# Designing a minibinder against Bacillus alkaline phosphatase

The target is an alkaline phosphatase from Bacillus, possibly just one domain of it. The binding site combines strands and loops bearing charged, polar and hydrophobic side chains.

Target sequence: MANLIRKLRHPKEPQNLSFTATSDSISVKWDAVEGATSYNVYRGADKRLDKNVTDTSYVATGMNPDTKLTINVTAVNEAGESPMSEIVTQTEPASTGE

The starting binder, a helical protein of 81 residues: QSWKSALAEFKRRTARKISSILKKKFGFSSDEAEQVLEEINPEISKIFSILESYFSEMDKKGEGEEAKKIIEKMMKLVFGQ

The predicted pose of the binder on its target:
């Protein structure tokens, strides 16, 4: 009963987004959303759909140092897609060995 | 949900339209357009926070559905929908 009722409702937005970074990558994680079958990851401040994942993590590579990247995540189930949860990430600075 | 969801969609469509124009009209690569959007996003967010404040006041007066309709009309006017 509870599982069937949960699947009939839109999922809640992901919570507790966090990130780690290197000078050329970022990694975002979030708490699993009960009842979600997958997550949509939107890349950039213009929110381009980049990836649908079943895990609670996302990695962007090949980035420039000291560069911002906005990430939005939604949870997906049979009833639809949740509101976006947003995090602004930033890669680490390059070495300044000059 | 109602007017907040419509305003969020308006913000998203605004950002996506700017990105599209940079690429299609000005020859920006996807990476260049992305970086421009990251730089201007705080200003876009300030504008939409002001709009949110006005529509929040309407909602407090019980006019949340009217606020949603206004936002939908604004999107039609701005994007030609």
């Amino acid at each position: 009963m509870a599982n069937l009722i949960r699947k009939l409702r839109h999922p809640k937005e992901p919570q507790n987004l966090s990130f780690t970074a290197t000078s050329d990558s970022i990694s975002v994680k979030w708490d699993a959303v009960e009842g979600a079958t997958s997550y949509n990851v939107y890349r950039g401040a213009d929110k381009r759909l980049d990836k649908n994942v079943t895990d609670t993590s996302y990695v962007a590579t090949g980035m420039n140092p000291d560069t911002k990247l906005t990430i939005n995540v939604t949870a997906v189930n049979e009833a639809g897609e949740s509101p976006m949860s947003e995090i602004v990430t930033q890669t680490e600075p390059a070495s300044t060995g000059e | 949900q109602s007017w907040k969801s419509a305003l969020a969609e308006f913000k998203r469509r605004t950002a996506r339209k700017i990105s599209s124009i940079l690429k299609k009209k000005f020859g920006f690569s996807s990476d260049e357009a992305e970086q421009v959007l990251e730089e201007i996003n705080p200003e876009i967010s300030k504008i939409f926070s002001i709009l949110e404040s006005y529509f929040s006041e309407m909602d407090k007066k019980g006019e949340g559905e009217e606020a949603k309709k206004i936002i939908e009309k604004m999107m039609k006017l701005v994007f030609g929908q």

On the target, the strands contribute Arg43, Arg48, Lys68, Leu69 and Thr70, and the loops contribute Gly44 through Lys47, Gly62 through Asn64, and Thr67. Every structure and binding verdict here comes from computation rather than measurement.

## The target's strands and the Ala45 loop

What do Gln35Glu and Glu38Arg do to the starting binder? Predicted binding becomes weaker. The binder's Glu38 hydrogen-bonds to the backbone of target Ala45 and Thr70 and to the Thr70 side chain, while lying against Lys68, Leu69 and Thr70. Binder Gln35 only grazes target Asn64 and Thr67. The new design has no reliable placement, perhaps because arginine cannot accept hydrogen bonds as glutamate does. The start remains the current lead, which each design builds on until one outranks it.

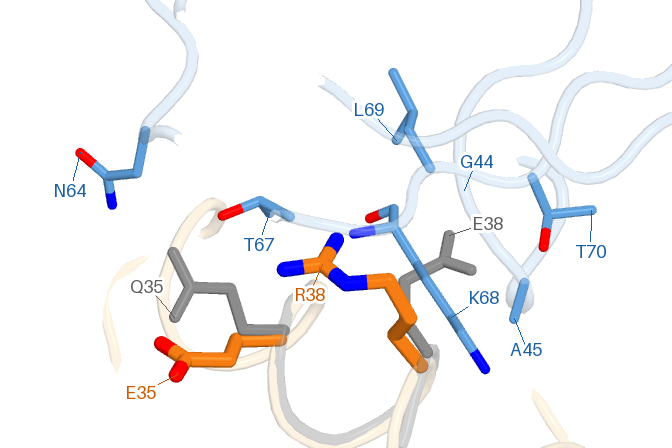
Glu38Arg and Gln35Glu are overlaid on the earlier pose, with old side chains gray, new ones orange, and target residues, including Ala45, Asn64 and Thr70, blue. The close-ups each come from a single predicted structure, whose polar contacts are dashed; the text goes by what most predictions agree on, which may be fewer bonds.

Is the design with Arg16Ile and Asn41Ile predicted to bind more strongly? No, it appears to bind more weakly. Binder Arg16 rests against target Asp46, and binder Asn41 against target Ala45. With both replaced, the pose is uncertain. Isoleucine branches close to the backbone and may fit this loop poorly.

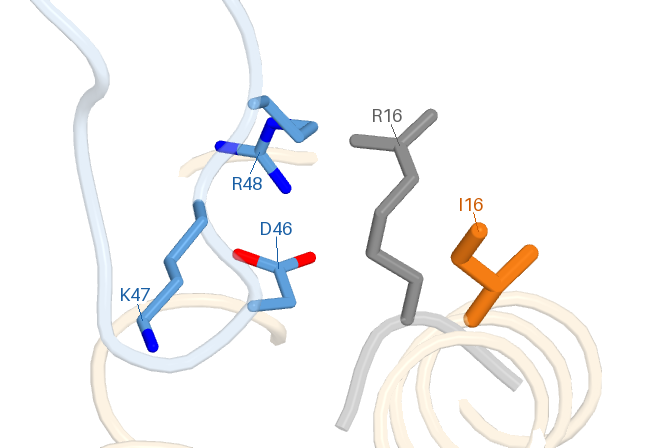
Arg16Ile is shown with target Asp46, Lys47 and Arg48.

Do Asn41Lys and Phe79Leu make binding tighter, looser or the same? Looser, by prediction. Binder Asn41 touches target Ala45, whereas Phe79, in the binder's third helix, has no consistent target partner. No dependable pose emerges. Lysine may be a poor neighbor for alanine's methyl group, or losing phenylalanine may disturb the binder's fold.

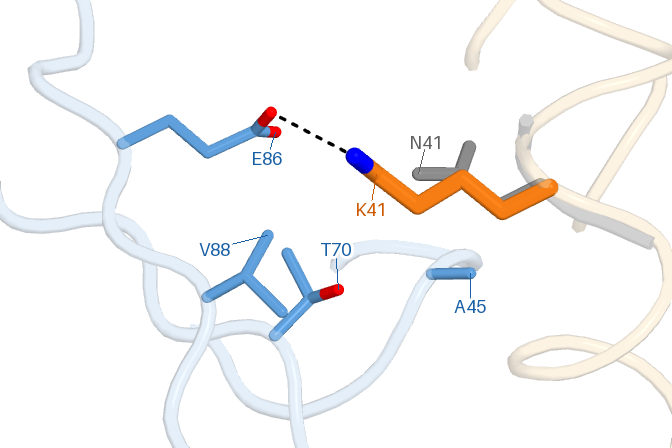
Asn41Lys is shown with target Ala45, Thr70, Glu86 and Val88.

What follows from Leu37Tyr and Glu38His? Modelled binding weakens. Binder Leu37 sits against target Asp46, beside the hydrogen bonds made by binder Glu38. The design cannot be placed with confidence; tyrosine may crowd the loop, and histidine probably cannot reproduce those bonds.

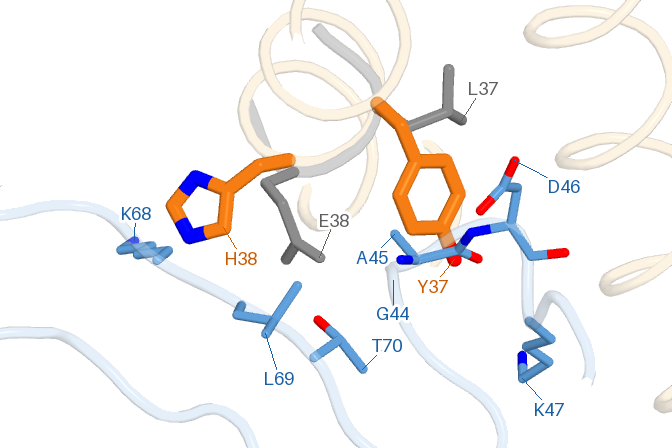
Leu37Tyr and Glu38His are overlaid on the earlier pose near target Ala45, Asp46 and Thr70.

Is Asn41Trp predicted to strengthen binding? Yes, this design appears to bind more strongly and becomes the current lead. Tryptophan meets target Ala45 as asparagine does, plausibly covering it with more nonpolar surface. Elsewhere, binder Arg16 gains a hydrogen bond to the target's Asp46 backbone, binder Glu34 a salt bridge to Arg48, and binder Gln35 contact with Thr67. Binder Arg12 no longer lies against target Lys47.

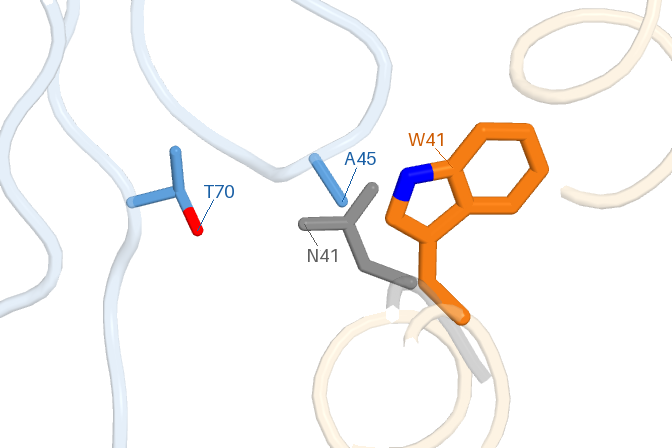
Asn41Trp is shown with target Ala45 and Thr70.

Is binding tighter, looser or unchanged with Ser19Arg and Glu38His? Far looser, in the prediction. Binder Ser19 only brushes target Asp46 in the current lead, so losing the hydrogen bonds of binder Glu38 seems the likelier reason that no clear pose forms. Arginine could also be unwelcome near this site's positive charges.

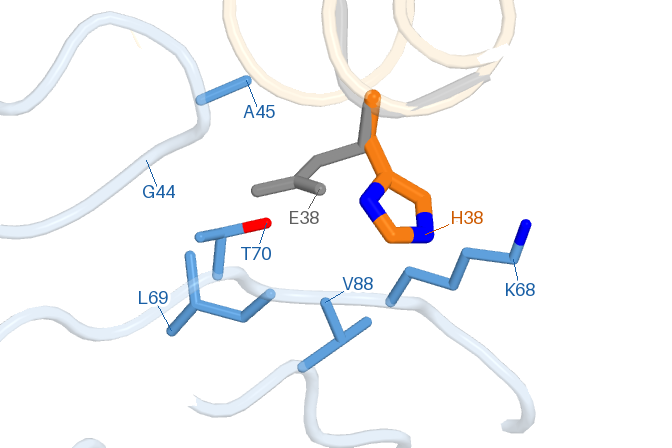
Glu38His is overlaid on the earlier pose near target Ala45, Lys68, Leu69 and Thr70.

What consequence does Ala15Leu have? Computed binding becomes weaker. The binder's alanine touches target Asp46; leucine reaches Ala45 as well, while binder Leu37 loses its contact with Ala45. With Trp41 also present, the binder's side chains may be competing for a small patch.

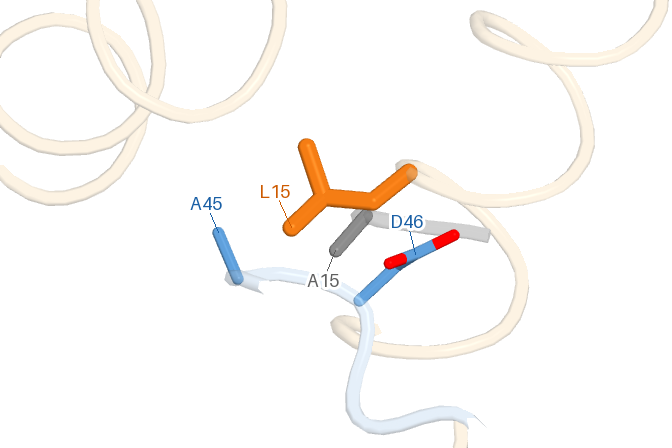
Ala15Leu is shown with target Ala45 and Asp46.

## The interface rim and the binder's second helix

Are Ala8Glu and Asp31Gln expected to strengthen binding? Yes, the pair appears to, and this design becomes the current lead, retaining Trp41. Neither original residue holds a steady contact with the target. Now binder Glu8 lightly touches target Lys47, and binder Gln31 hydrogen-bonds to the backbone of target Gly62. Charge attraction, glutamine's longer reach or both could account for the gain.

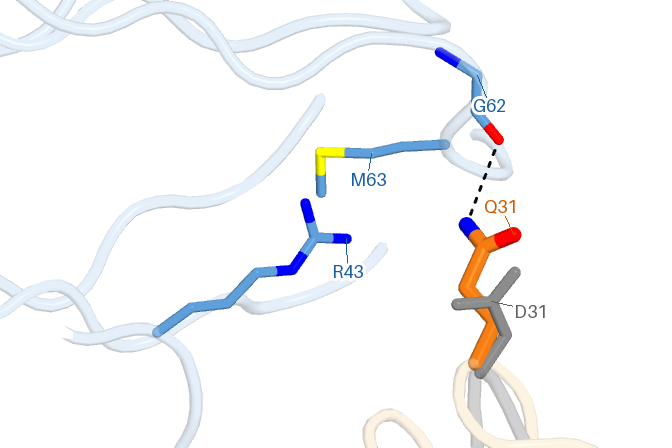
Asp31Gln is shown with target Arg43, Gly62 and Met63.

What is the verdict on Leu37Trp with Glu38His: tighter, looser or the same? Predicted binding is far looser. Binder Leu37 nestles against target Ala45 and Asp46, where tryptophan may be too bulky, and histidine again removes the carboxylate that bonds to target Ala45 and Thr70. The resulting pose is unreliable.

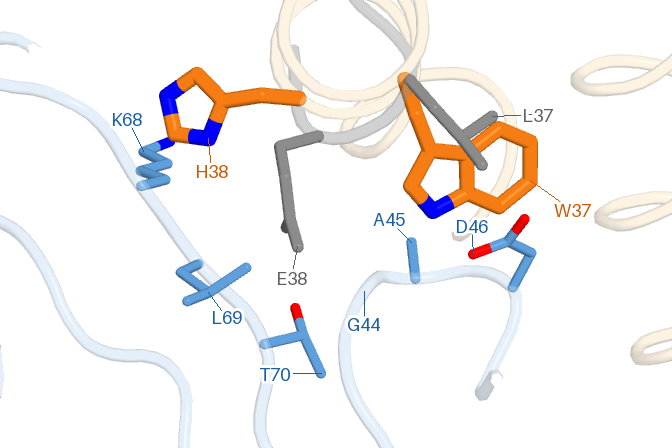
Leu37Trp and Glu38His are overlaid on the earlier pose near target Ala45, Asp46 and Thr70.

How do Leu37Glu and Glu39Val affect binding? It becomes much weaker in the model. Binder Glu39 only skims target Lys68, but glutamate at binder position 37 would put a negative charge beside target Asp46. Repulsion is a reasonable inference, though there is no trustworthy pose to check.

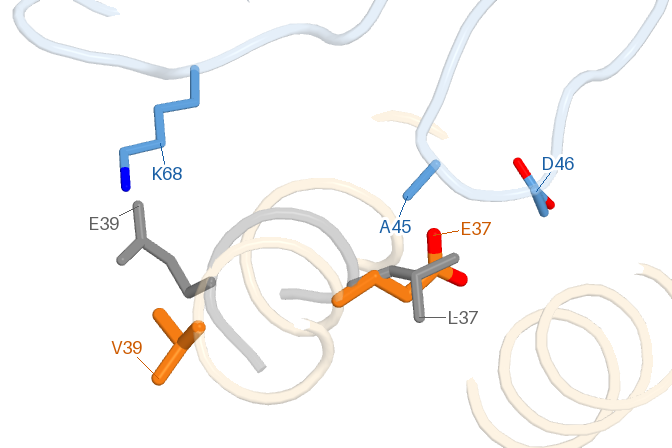
Leu37Glu and Glu39Val are overlaid on the earlier pose near target Ala45, Asp46 and Lys68.

Is Glu38Gln with Glu39Tyr predicted to bind more strongly? No, it appears to bind far more weakly. Glutamine keeps roughly the shape of binder Glu38 but lacks its charge, which may matter for the hydrogen bonds to target Ala45 and Thr70. Tyrosine also removes a negative charge near target Lys68, and the uncertain pose leaves the effects unresolved.

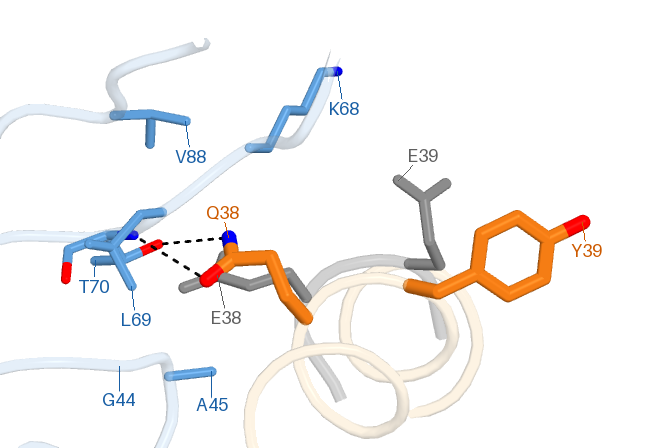
Glu38Gln and Glu39Tyr are shown with target Ala45, Lys68 and Thr70.

Do Glu34Lys and Glu39Gln tighten binding, loosen it or leave it alone? They are predicted to loosen it greatly. Binder Glu34 forms a salt bridge with target Arg43 and lies against both Arg43 and Leu69. Lysine would turn that attraction into repulsion, while glutamine alters only a glancing contact with target Lys68. No convincing placement results.

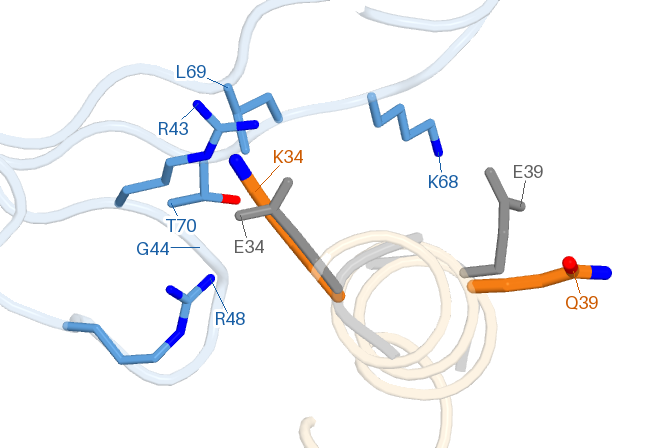
Glu34Lys and Glu39Gln are overlaid on the earlier pose near target Arg43, Lys68 and Leu69.

What does Glu34Tyr do on its own? Computed binding becomes much weaker. This single substitution leaves no dependable pose, isolating the importance of binder position 34. Tyrosine could offer nonpolar surface to target Leu69, but that apparently cannot replace the salt bridge to Arg43, or the ring does not fit.

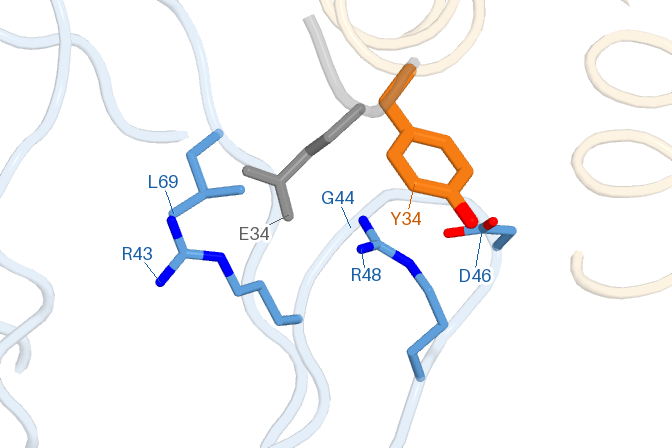
Glu34Tyr is shown with target Arg43, Arg48 and Leu69.

## Where the first helix meets the loop

Are Arg16Met and Ser19Asp predicted to improve binding? No, it appears weaker. Binder Arg16 hydrogen-bonds to the backbone of target Asp46 and Lys47, which methionine's side chain cannot do. Met16 instead leans on target Arg48, and Asp19 trades serine's faint contact with target Asp46 for a salt bridge to Arg48. Binder Glu38 and Trp41 gain loop contacts, but binder Leu37 loses target Ala45 and Asp46. The new contacts seem not to repay the losses.

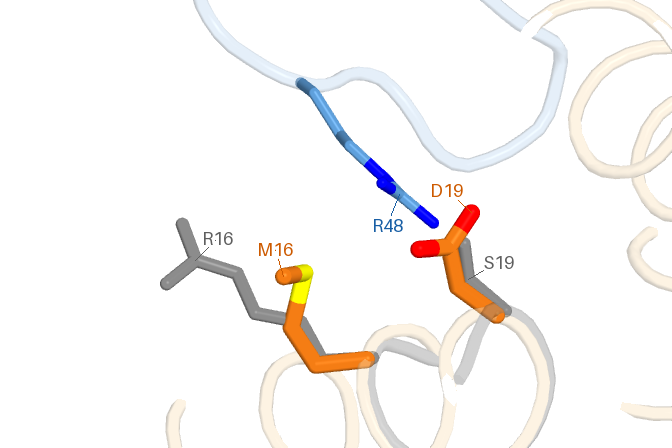
Arg16Met and Ser19Asp are shown with target Arg48, with the old binder overlaid on the new pose.

Is binding tighter, looser or the same with Ala15Leu and Trp41Asn? Tighter, by prediction, and this becomes the current lead, keeping Glu8 and Gln31. Binder Leu15 extends alanine's contact with target Asp46 to Ala45, and Asn41 touches Ala45 as tryptophan does. Binder Leu37 again loses Ala45, so these contacts alone do not explain why Ala15Leu fares differently here. The loop may accommodate a large side chain from binder position 15 or 41 more easily than from both, although Glu8 and Gln31 also distinguish the two settings.

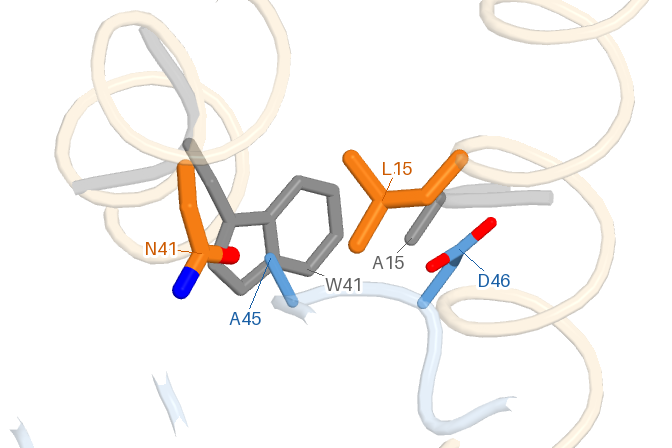
Ala15Leu and Trp41Asn are shown with target Ala45 and Asp46.

## Around target Arg43 and Thr70

What consequence do Glu34Phe and Gln35Gly have? Predicted binding becomes far weaker. Phenylalanine cannot form the salt bridge to target Arg43. Binder Gln35 now hydrogen-bonds to target Asn64 and rests on Thr67; glycine removes that side chain and may destabilize the helix. The design has no settled pose.

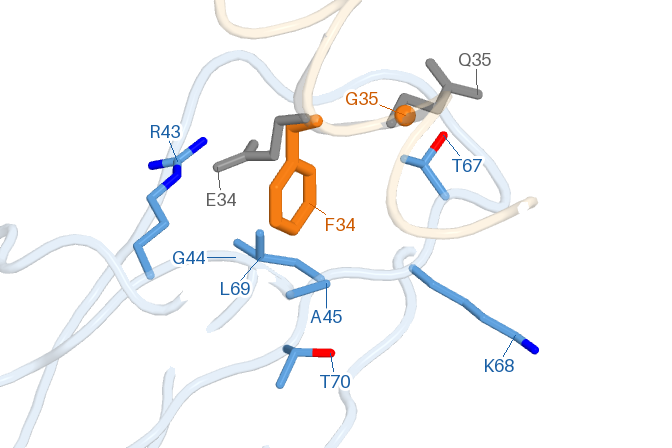
Glu34Phe and Gln35Gly are overlaid on the earlier pose near target Arg43, Thr67 and Leu69.

Is Glu34Tyr with Glu38Tyr expected to bind more strongly? No, it appears to bind much more weakly. Bulky neutral rings replace the carboxylates that engage target Arg43, Ala45 and Thr70. The placement becomes uncertain, consistent with a surface that prefers negatively charged hydrogen-bond acceptors.

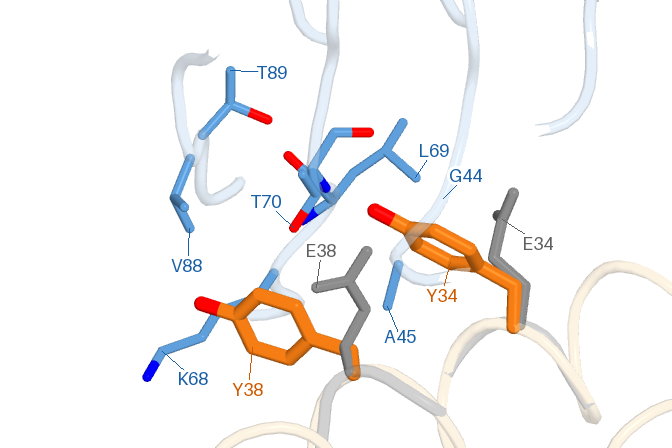
Glu34Tyr and Glu38Tyr are overlaid on the earlier pose near target Ala45, Leu69 and Thr70.

What is the verdict on Arg12Glu with Glu38Arg? Modelled binding is far looser. Binder Arg12 makes only marginal contact with target Asp46 and Lys47, whereas binder Glu38 links the target's Ala45 loop to its Thr70 strand. No reliable pose remains, most plausibly because that link is lost.

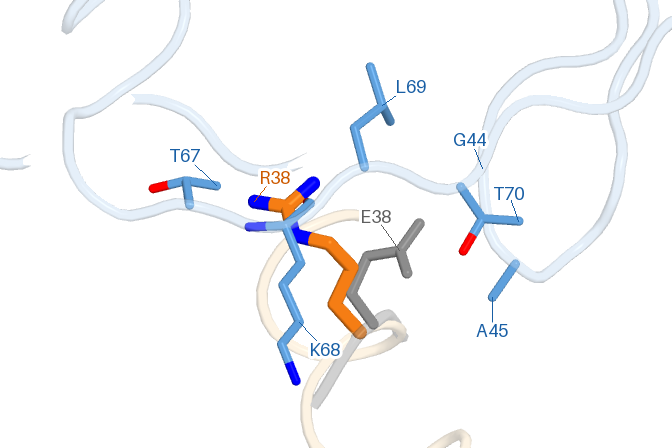
Glu38Arg is overlaid on the earlier pose near target Ala45, Lys68 and Thr70.

How does binding respond to Leu15Tyr and Glu34Gln? It is predicted to become much weaker. Tyrosine may overfill leucine's place against target Ala45 and Asp46, and neutral glutamine cannot keep the salt bridge to target Arg43. The pose is doubtful, and either substitution could be responsible.

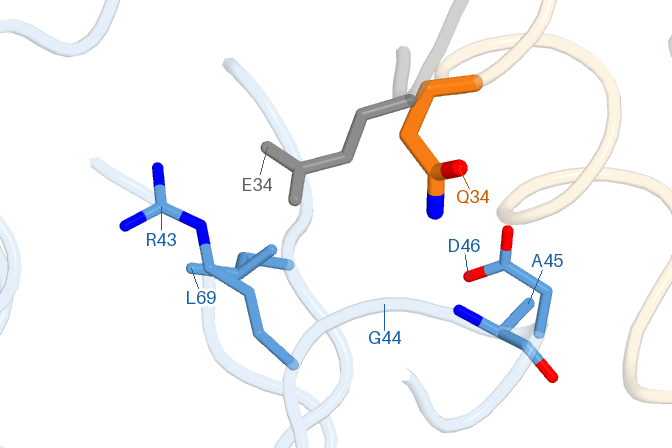
Glu34Gln is shown with target Arg43 and Leu69.

## The whole interface

The best design overall carries Ala8Glu, Ala15Leu and Asp31Gln, with asparagine back at position 41. It ranks far above the start in predicted binding, and its interface is modelled with confidence.

Its sequence: QSWKSALEEFKRRTLRKISSILKKKFGFSSQEAEQVLEEINPEISKIFSILESYFSEMDKKGEGEEAKKIIEKMMKLVFGQ

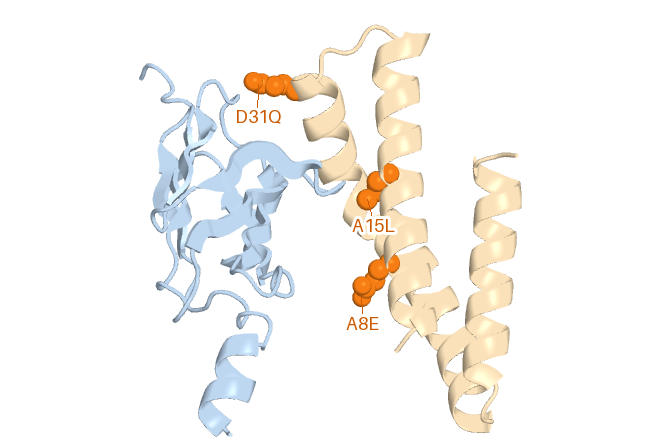
The final complex shows the target in pale blue and the binder in pale orange, with side chains that differ from the start as orange spheres.

The predictions favor glutamates at binder positions 34 and 38. Glu34 pairs with target Arg43 beside Leu69, and Glu38 hydrogen-bonds to target Ala45 and Thr70. Every design replacing either fares worse, even with glutamine, although Glu38 is never changed alone.

Against the target's Ala45 loop, they favor leucine at binder position 37 and Arg16 as a hydrogen-bond donor to the backbone. Added nonpolar bulk appears useful at position 15 or 41, with Leu15 beside the modest Asn41 the preferred combination. At the rim, polar Gln35 reaches target Asn64 and Thr67. Binder Glu8 and Gln31 help as a pair, though neither is among the best design's main contacts.

The predictions argue against positive or aromatic replacements for the two glutamates, and against combining Leu15 with Trp41. More tentatively, since the evidence comes from paired substitutions, they disfavor aromatic or acidic residues at position 37 and nonpolar replacements for Arg16.